Tuning a nanobody against an Adf-1-like transcription factor

The target is the transcription factor Adf-1-like from Liolophura japonica, possibly just one domain of it, and the binder is a 117-residue nanobody. Every structure and outcome here is a computed estimate, and nothing has been measured.

Target sequence: MPGQWSTEEIKQLICEVEERPTLWNVLVDEYRDRVKKSDSWKQVAEALNKEQCEVEKKFHTLRTQYAAEVKAEEKRKSGSEGVVKKSKWQYMEALSFVGAGMKKRQGSSSEVGPLYAC

Starting nanobody: QVQLQESGGGLVQPGGSLRLSCAASGSTVSGRYGGWYRQAPGKQREPVAISTKGGKTYYAEPVKGRFTISRDNAQNKVYLQMNSLKPEDTAVYYCWLISDPTYGISWGQGTQVTVSS

Computed backbone of the complex, before any changes:
Amino acid sequence: MPGQWSTEEIKQLICEVEERPTLWNVLVDEYRDRVKKSDSWKQVAEALNKEQCEVEKKFHTLRTQYAAEVKAEEKRKSGSEGVVKKSKWQYMEALSFVGAGMKKRQGSSSEVGPLYAC
Amino acid sequence: QVQLQESGGGLVQPGGSLRLSCAASGSTVSGRYGGWYRQAPGKQREPVAISTKGGKTYYAEPVKGRFTISRDNAQNKVYLQMNSLKPEDTAVYYCWLISDPTYGISWGQGTQVTVSS
Repeated sequence: MPGQWSTEEIKQLICEVEERPTLWNVLVDEYRDRVKKSDSWKQVAEALNKEQCEVEKKFHTLRTQYAAEVKAEEKRKSGSEGVVKKSKWQYMEALSFVGAGMKKRQGSSSEVGPLYAC
Repeated sequence: QVQLQESGGGLVQPGGSLRLSCAASGSTVSGRYGGWYRQAPGKQREPVAISTKGGKTYYAEPVKGRFTISRDNAQNKVYLQMNSLKPEDTAVYYCWLISDPTYGISWGQGTQVTVSS
């Protein structure tokens, strides 16, 4: 079935995306270039020997979970006295660059628009 | 808990320079993503600079060539050197850091920079 990913494949996906700032860094000019973004996703897909839409869809899922973990942590800080509990999600540290690339007020809905159903 | 404290803001004339400092506690700055945002009165917050965990730096177009982000790992600080300051650089500047104890972004409280003749 499409979408079955091993832990090793997920770690590789995260590393390949991080090395391509076009895919996450709002400060690079290429971030707003749909063609260069698609080319960068193609390179990620080739590195993992997977379809481009499959890697885009998987990374979107990971980014969505990262945002949920960040939101859950913020909720714990504002509602808790004296105890801060960090996320136990194993990809949290590896995906931290997503936080560096997020727009603070605009959200990331435009980033998921190029993702295709596979 | 990660805490960030900015300092070094103030009033400066156009063409002047300032160095903002961000002292981190509860996490190291070494090997982590960090950066600076700013918010001018009546405007949206905007990113200013990003430093990657590998030491690459990126800048917003209005500040390229004038601002430099750097780190002092020994003192656990992040800096923003601001040269050739312009009135449009007037804003509250916030540092941020991605840290191990908390998975998301930690923000400082901000420091005011005012560029005025």

Numbering runs sequentially along each chain, without an antibody scheme. In the starting model, the nanobody's CDR1 residue Tyr33 hydrogen-bonds to target Glu18 and rests against Trp24, Phe97 and Ala100. From CDR2, Lys53 forms a salt bridge with the same glutamate, while Ile50 and Tyr58 meet the target loop around Leu27. CDR3 lies along the target's helical stretch from Met92 to Ala100 and reaches its Tyr66. Two binder acids sit near like charges: Asp100 by target Glu93, and Glu61 by target Asp29.

Each mutant is compared with the parent sequence, meaning the best design so far, and replaces it only by improving on it.

1. What is the predicted binding consequence of Y103F? Result: Enhanced binding. This CDR3 residue keeps its backbone hydrogen bond to target Tyr66 and its contact with Met92, while trading Lys86 for Glu93. The mutation removes only a hydroxyl, so a plain hydrophobic ring probably suits the surface by the methionine better. Y103F joins the parent sequence.

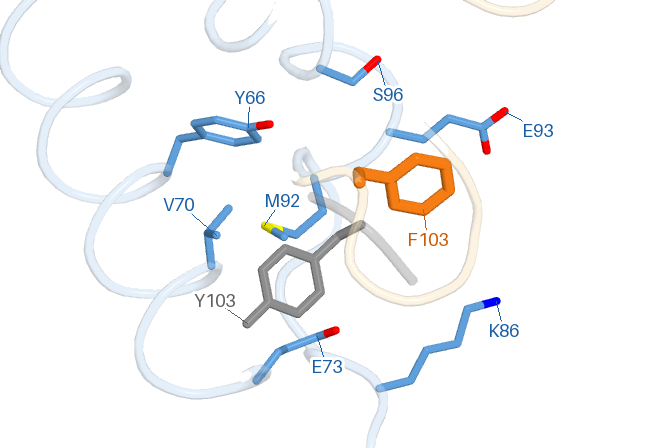
Y103F near target Tyr66, Met92 and Glu93, with the old side chain gray, the new one orange and target residues blue. The close-ups each come from a single predicted structure, whose polar contacts are dashed; the text follows the consensus of the predictions, so the two can differ.

2. If the binder carried P101N/F103H, would its predicted binding get stronger? Result: No, it would weaken. In CDR3, Pro101 lies against target Lys86, which asparagine only grazes. His103 keeps phenylalanine's contacts with target Tyr66, Met92 and Glu93. A more polar ring or a floppier loop could be responsible, and neither mutation is kept.

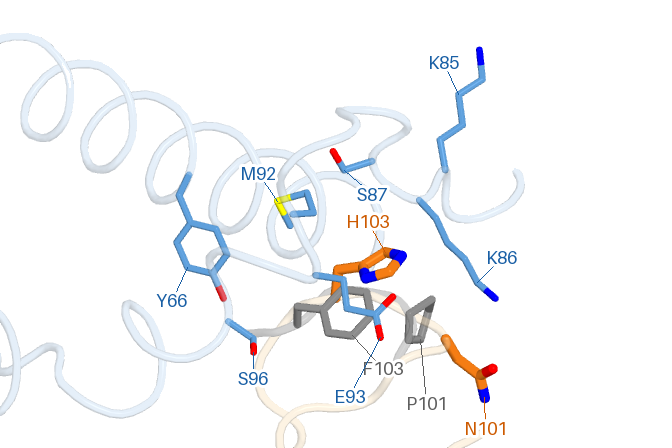
P101N/F103H beside target Tyr66, Lys86, Met92 and Glu93.

3. Would Y33R/T102I be expected to make binding worse or better? Result: Much worse. The model cannot place this mutant reliably. In the parent, Tyr33 bonds to target Glu18 and covers Phe97 and Ala100, while CDR3's Thr102 touches target Glu73. Arginine could in principle pair with Glu18, but lacks a ring for the hydrophobic patch, and isoleucine brings a nonpolar group to an acid.

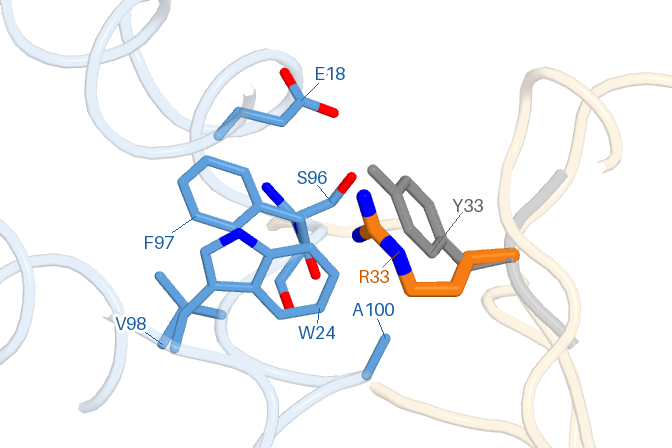
Y33R overlaid on the parent's pose, near target Glu18, Trp24, Phe97 and Ala100.

4. What does P101Q do to predicted binding? Result: It is essentially unaltered. Glutamine gives up most of proline's contact with target Lys86, but the binder's neighboring Asp100 gains a backbone hydrogen bond to that lysine. The two effects may cancel, and proline is evidently dispensable in the model. The parent sequence stays.

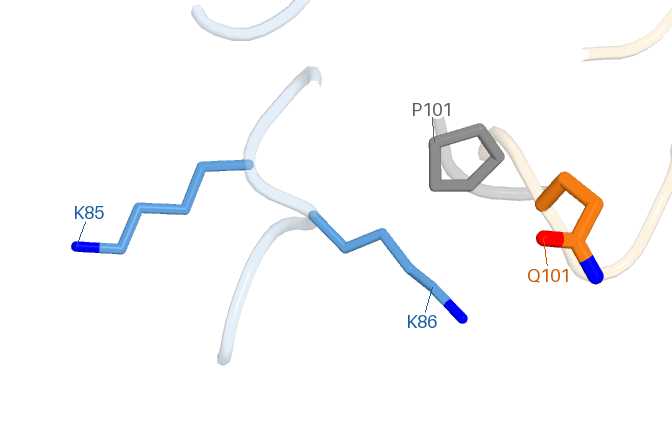
P101Q next to target Lys85 and Lys86.

5. With T102Y/F103L, should binding get stronger? Result: No, it is predicted to weaken. The small Thr102 sits against target Glu73, whereas tyrosine lies on Lys86 and Ser87. Leu103 merely brushes target Glu73, having lost both the backbone bond to Tyr66 and the contacts with Met92 and Glu93. A side-chain swap can thus cost a backbone bond, presumably by shifting the loop.

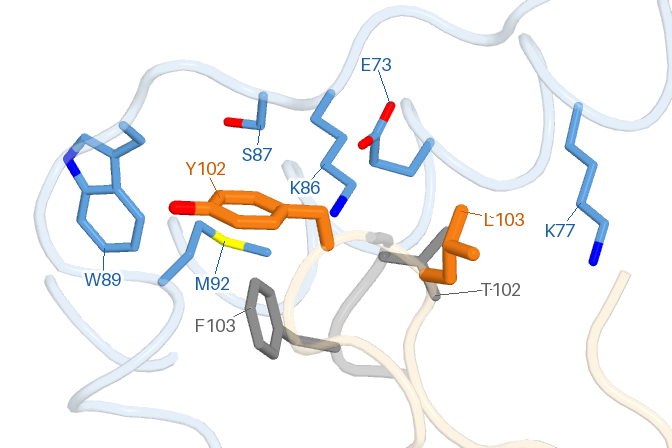
T102Y/F103L with the parent overlaid on the new pose, near target Glu73, Lys86, Ser87 and Met92.

6. Is Y33V/Y59V likely to bind worse or better? Result: Far worse, with no dependable pose predicted. Valine at binder position 33 is hydrophobic, but short and unable to hydrogen-bond to target Glu18. Tyr59 in CDR2 hardly reaches target Leu27, so position 33 is the likelier culprit, although Tyr59 might support the nanobody's own fold.

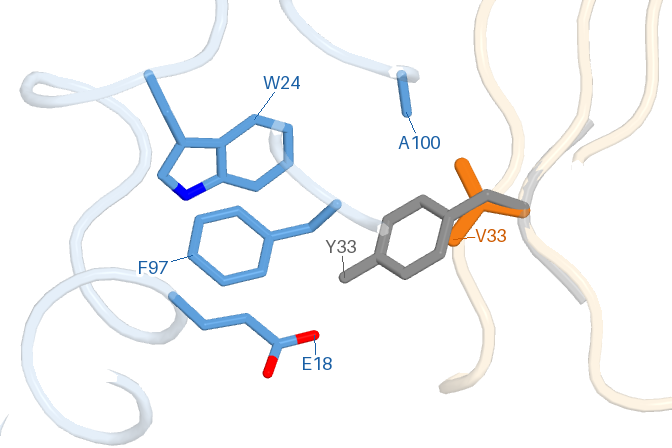
Y33V superimposed on the parent's pose, among target Glu18, Trp24, Phe97 and Ala100.

7. How does Y33R/Y58F affect computed binding? Result: It is sharply reduced, and the docking becomes uncertain. The binder's Tyr58 spreads across target Pro21, Asn25, Leu27 and Val28, and phenylalanine would retain the ring for that job. Arginine at 33 has now fared badly with two different partners, which points toward the loss of Tyr33 without clearing Y58F.

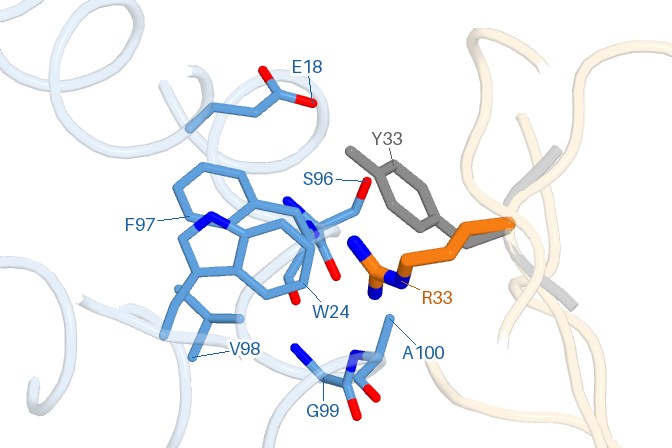
Y33R set on the parent's pose, with target Glu18, Trp24 and Phe97.

8. Would I98L/F103L strengthen binding in the model? Result: No, it would weaken greatly, leaving no trustworthy pose. Ile98 in CDR3 fits against target Ser96, Gly99 and Ala100, small residues that let a side chain approach the helix closely. Leucine branches differently and may fit less well, while the second mutation again removes the ring beside target Met92.

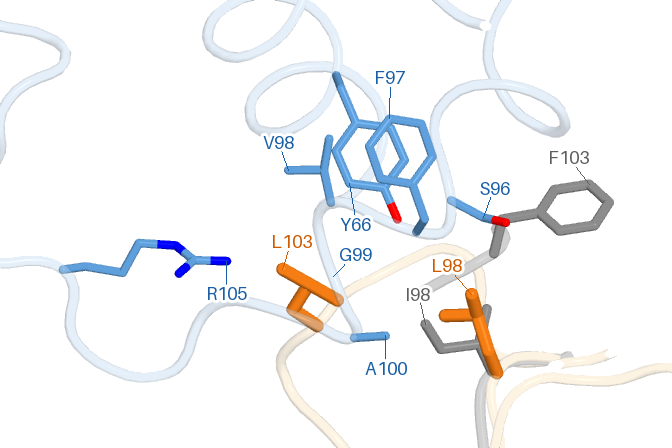
I98L/F103L placed on the parent's pose, near target Tyr66, Ser96, Gly99 and Ala100.

9. Would K53R make predicted binding worse or better? Result: Neither, to any clear degree. Arginine forms the same salt bridge to target Glu18 that lysine does, and the binder's Ile105 picks up a contact with target Met102. Either positive side chain seems to serve, and the parent sequence keeps Lys53.

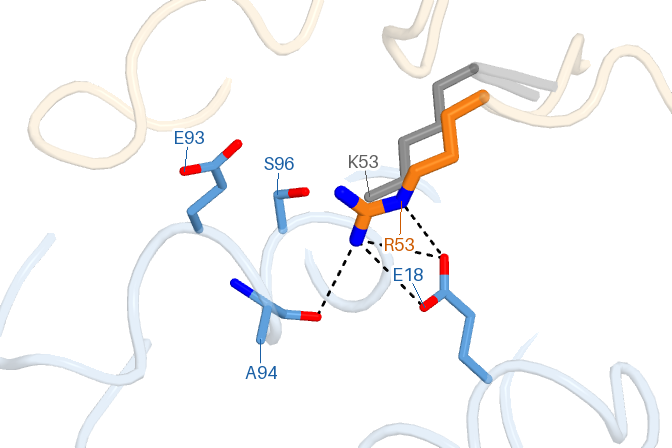
K53R with target Glu18, Glu93 and Ser96.

10. What follows for predicted binding from Y33G/F103N? Result: A steep reduction, with no convincing complex. Glycine removes the binder side chain that links target Glu18 to Phe97 and Ala100. Asparagine puts a small polar group where a ring meets target Met92. Two aromatic contacts are stripped at once, so their costs cannot be separated.

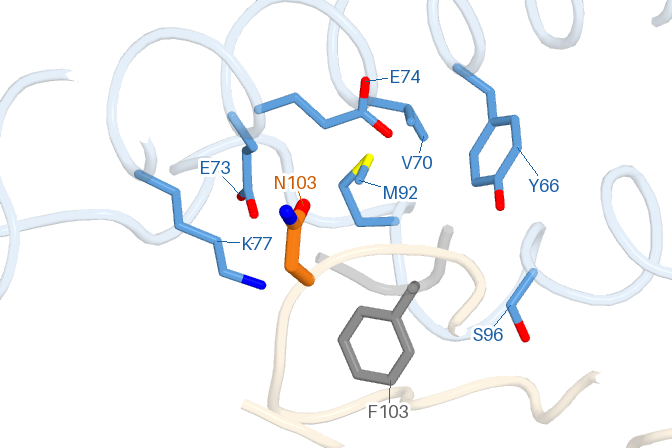
F103N overlaid on the parent's pose, beside target Tyr66, Val70 and Met92.

11. If the binder carried Y33Q/W96N, would it be expected to hold on more tightly? Result: No, far more weakly, and its position is unresolved. The binder's Tyr33 and CDR3 residue Trp96 both press on target Ala100. Glutamine could still offer target Glu18 a hydrogen bond, but two amides are probably poor substitutes for rings on this nonpolar surface.

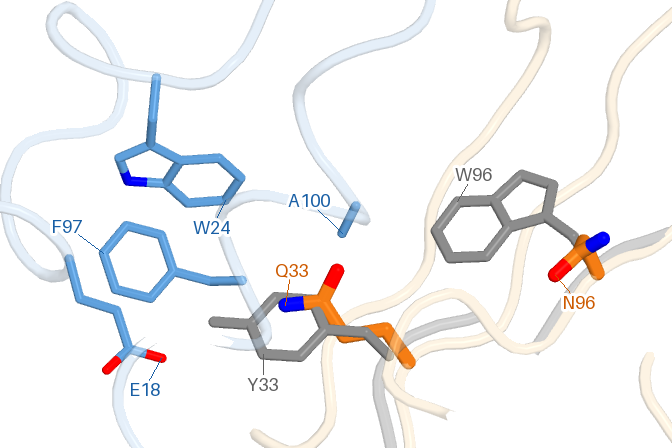
Y33Q/W96N laid over the parent's pose, around target Glu18, Phe97 and Ala100.

12. Does Y58W/F103H come out worse or better? Result: Much worse in predicted binding, with no reliable placement. His103 kept its contacts in mutant 2, so suspicion falls on the tryptophan, or on the combination. Its double ring may be too bulky for the space Tyr58 fills beside target Pro21, Asn25, Leu27 and Val28.

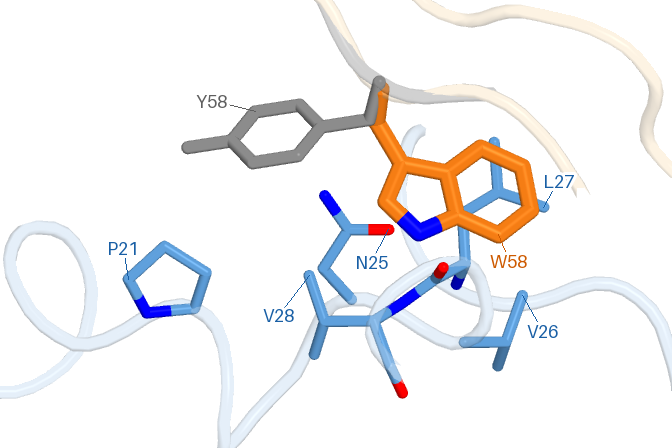
Y58W on the parent's pose, next to target Pro21, Asn25, Leu27 and Val28.

13. What is the modelled effect of I50T/Y58W? Result: Greatly reduced binding, and the model settles on no pose. The binder's Ile50 and Tyr58 share target Leu27. Threonine makes one of these partners smaller and more polar, while tryptophan enlarges the other. If the size changes compensate at all, it is not enough.

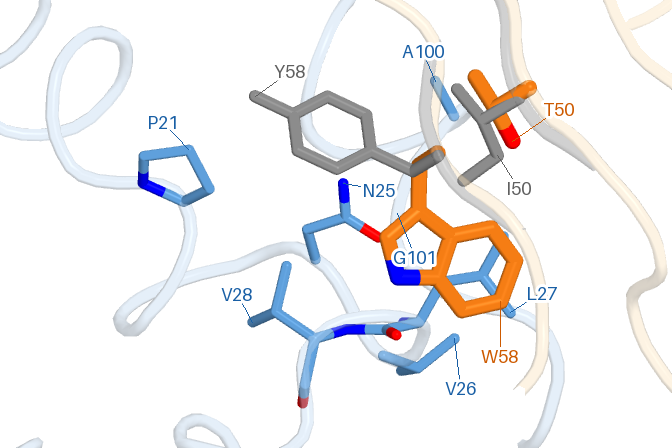
I50T/Y58W superimposed on the parent's pose, around target Pro21, Leu27 and Val28.

14. Would I98Q/T102K give stronger predicted binding? Result: No, much weaker, with the binder's position in doubt. Lysine at 102 looks like a natural partner for target Glu73, which threonine touches, but the target's Lys77 and Lys86 are also nearby. Glutamine meanwhile replaces Ile98's hydrophobic contact with target Ser96, Gly99 and Ala100. Either mutation could be responsible.

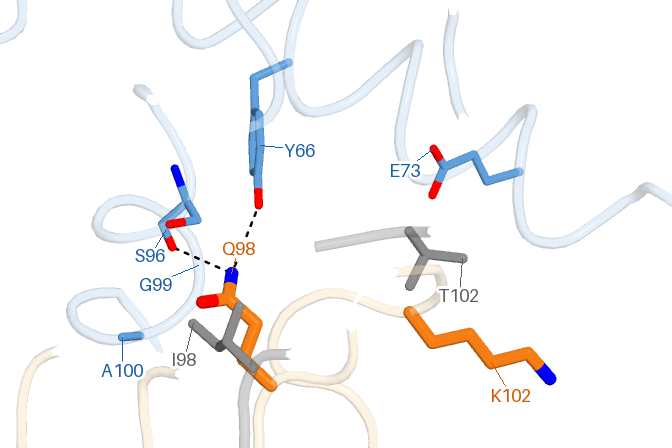
I98Q/T102K near target Glu73, Ser96, Gly99 and Ala100.

15. Should I50F/I98A make this a worse or a better binder? Result: Far worse by prediction, again without a credible pose. Phenylalanine may crowd target Leu27, where Ile50 sits, and alanine probably falls short of the target helix that Ile98 touches. Both are nonpolar, which suggests that shape matters as well as hydrophobicity at one or both sites.

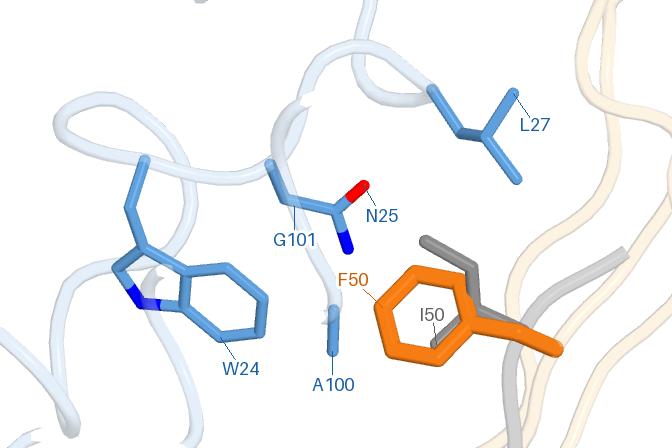
I50F placed on the parent's pose, beside target Trp24, Asn25 and Leu27.

16. What does K53R/D100P mean for predicted binding? Result: Enhanced binding. Arg53 maintains the salt bridge to target Glu18. Neither aspartate nor proline at CDR3 position 100 makes a lasting target contact, but the binder's Arg32 gains a salt bridge to target Glu93. Since K53R alone changes little, the gain probably comes from D100P, by itself or with the arginine. Proline removes a negative charge that starts out near Glu93 and may also stiffen the loop. Both mutations enter the parent sequence.

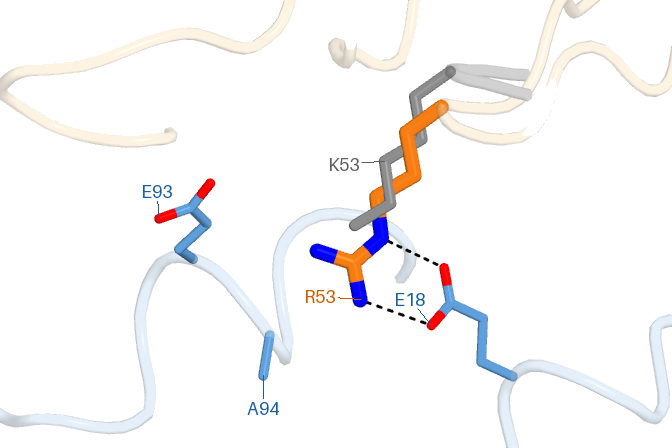
K53R alongside target Glu18, Glu93 and Ala94.

17. If the binder carried P101D/G104A, would its computed binding get stronger? Result: Yes, it would. In CDR3, Gly104 only skims target Tyr66 and Val70, whereas alanine's methyl group rests on Val70. Asp101 gives up proline's packing on target Val84 and Lys86, just grazing the latter. In the framework, Lys64 gains a salt bridge to target Asp29, and Gln44 meets target Gln106. The binder's Arg32 loses its salt bridge, however, and its Ile98 and Phe103 leave target Ser96. With so much shifting, neither mutation can take sole credit, and both are carried forward.

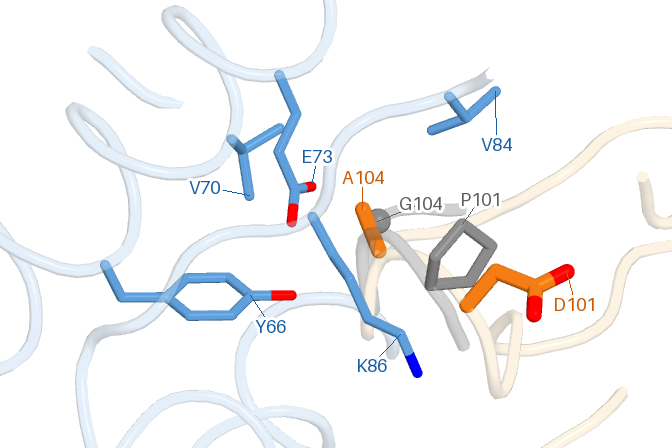
P101D/G104A with target Tyr66, Val70, Val84 and Lys86.

18. Would T102S/I105F be expected to bind worse or better? Result: Much worse. Ser102 hydrogen-bonds to target Lys77 in place of threonine's contact with Glu73. Further along CDR3, Phe105 covers target Gly99 and Ala100, where isoleucine scarcely reaches Gly99. The binder's Ile98 regains target Ser96, but its Ala104 comes off target Val70. These contacts do not readily explain so large a drop, and the parent sequence stays.

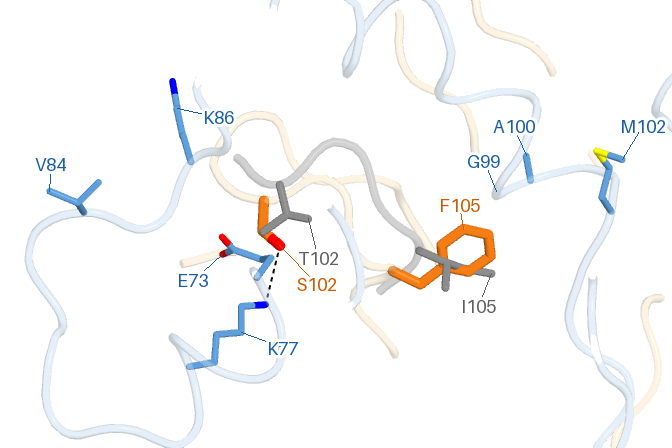
T102S/I105F near target Glu73, Lys77, Gly99 and Ala100.

The best design is mutant 17, which carries K53R/D100P/P101D/Y103F/G104A. It is predicted to bind far better than the starting nanobody, with a confidently modelled interface.

Final sequence: QVQLQESGGGLVQPGGSLRLSCAASGSTVSGRYGGWYRQAPGKQREPVAISTRGGKTYYAEPVKGRFTISRDNAQNKVYLQMNSLKPEDTAVYYCWLISPDTFAISWGQGTQVTVSS

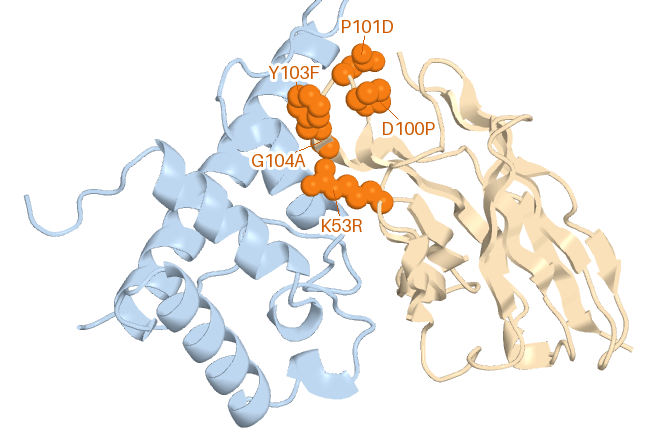
The final complex, with the target pale blue, the binder pale orange and the side chains that differ from the start as orange spheres.

So what does this target want? The predictions favor a binder with tyrosine at 33, offering a hydroxyl to target Glu18 and a ring to Trp24, Phe97 and Ala100, backed by lysine or arginine at 53. They also favor keeping the binder's Ile50 and Tyr58 on the target's Leu27 loop, and its Trp96 and Ile98 against target Ala100. Every mutant that alters one of these nonpolar or aromatic residues fares very badly, though each carries two mutations, so the evidence for any single position is indirect.

The modelled gains come from changes involving CDR3. Phenylalanine is preferred at 103, beside target Met92, with its backbone bonded to Tyr66. Proline at 100 and the pairing of Asp101 with Ala104 are also favored, the alanine reaching target Val70, while position 101 looks fairly tolerant. Thr102 is best left in place, as no mutant replacing it does well.

The predictions argue against swapping the core rings for small or polar groups, adding bulk around target Leu27, and assuming that extra contacts mean tighter binding.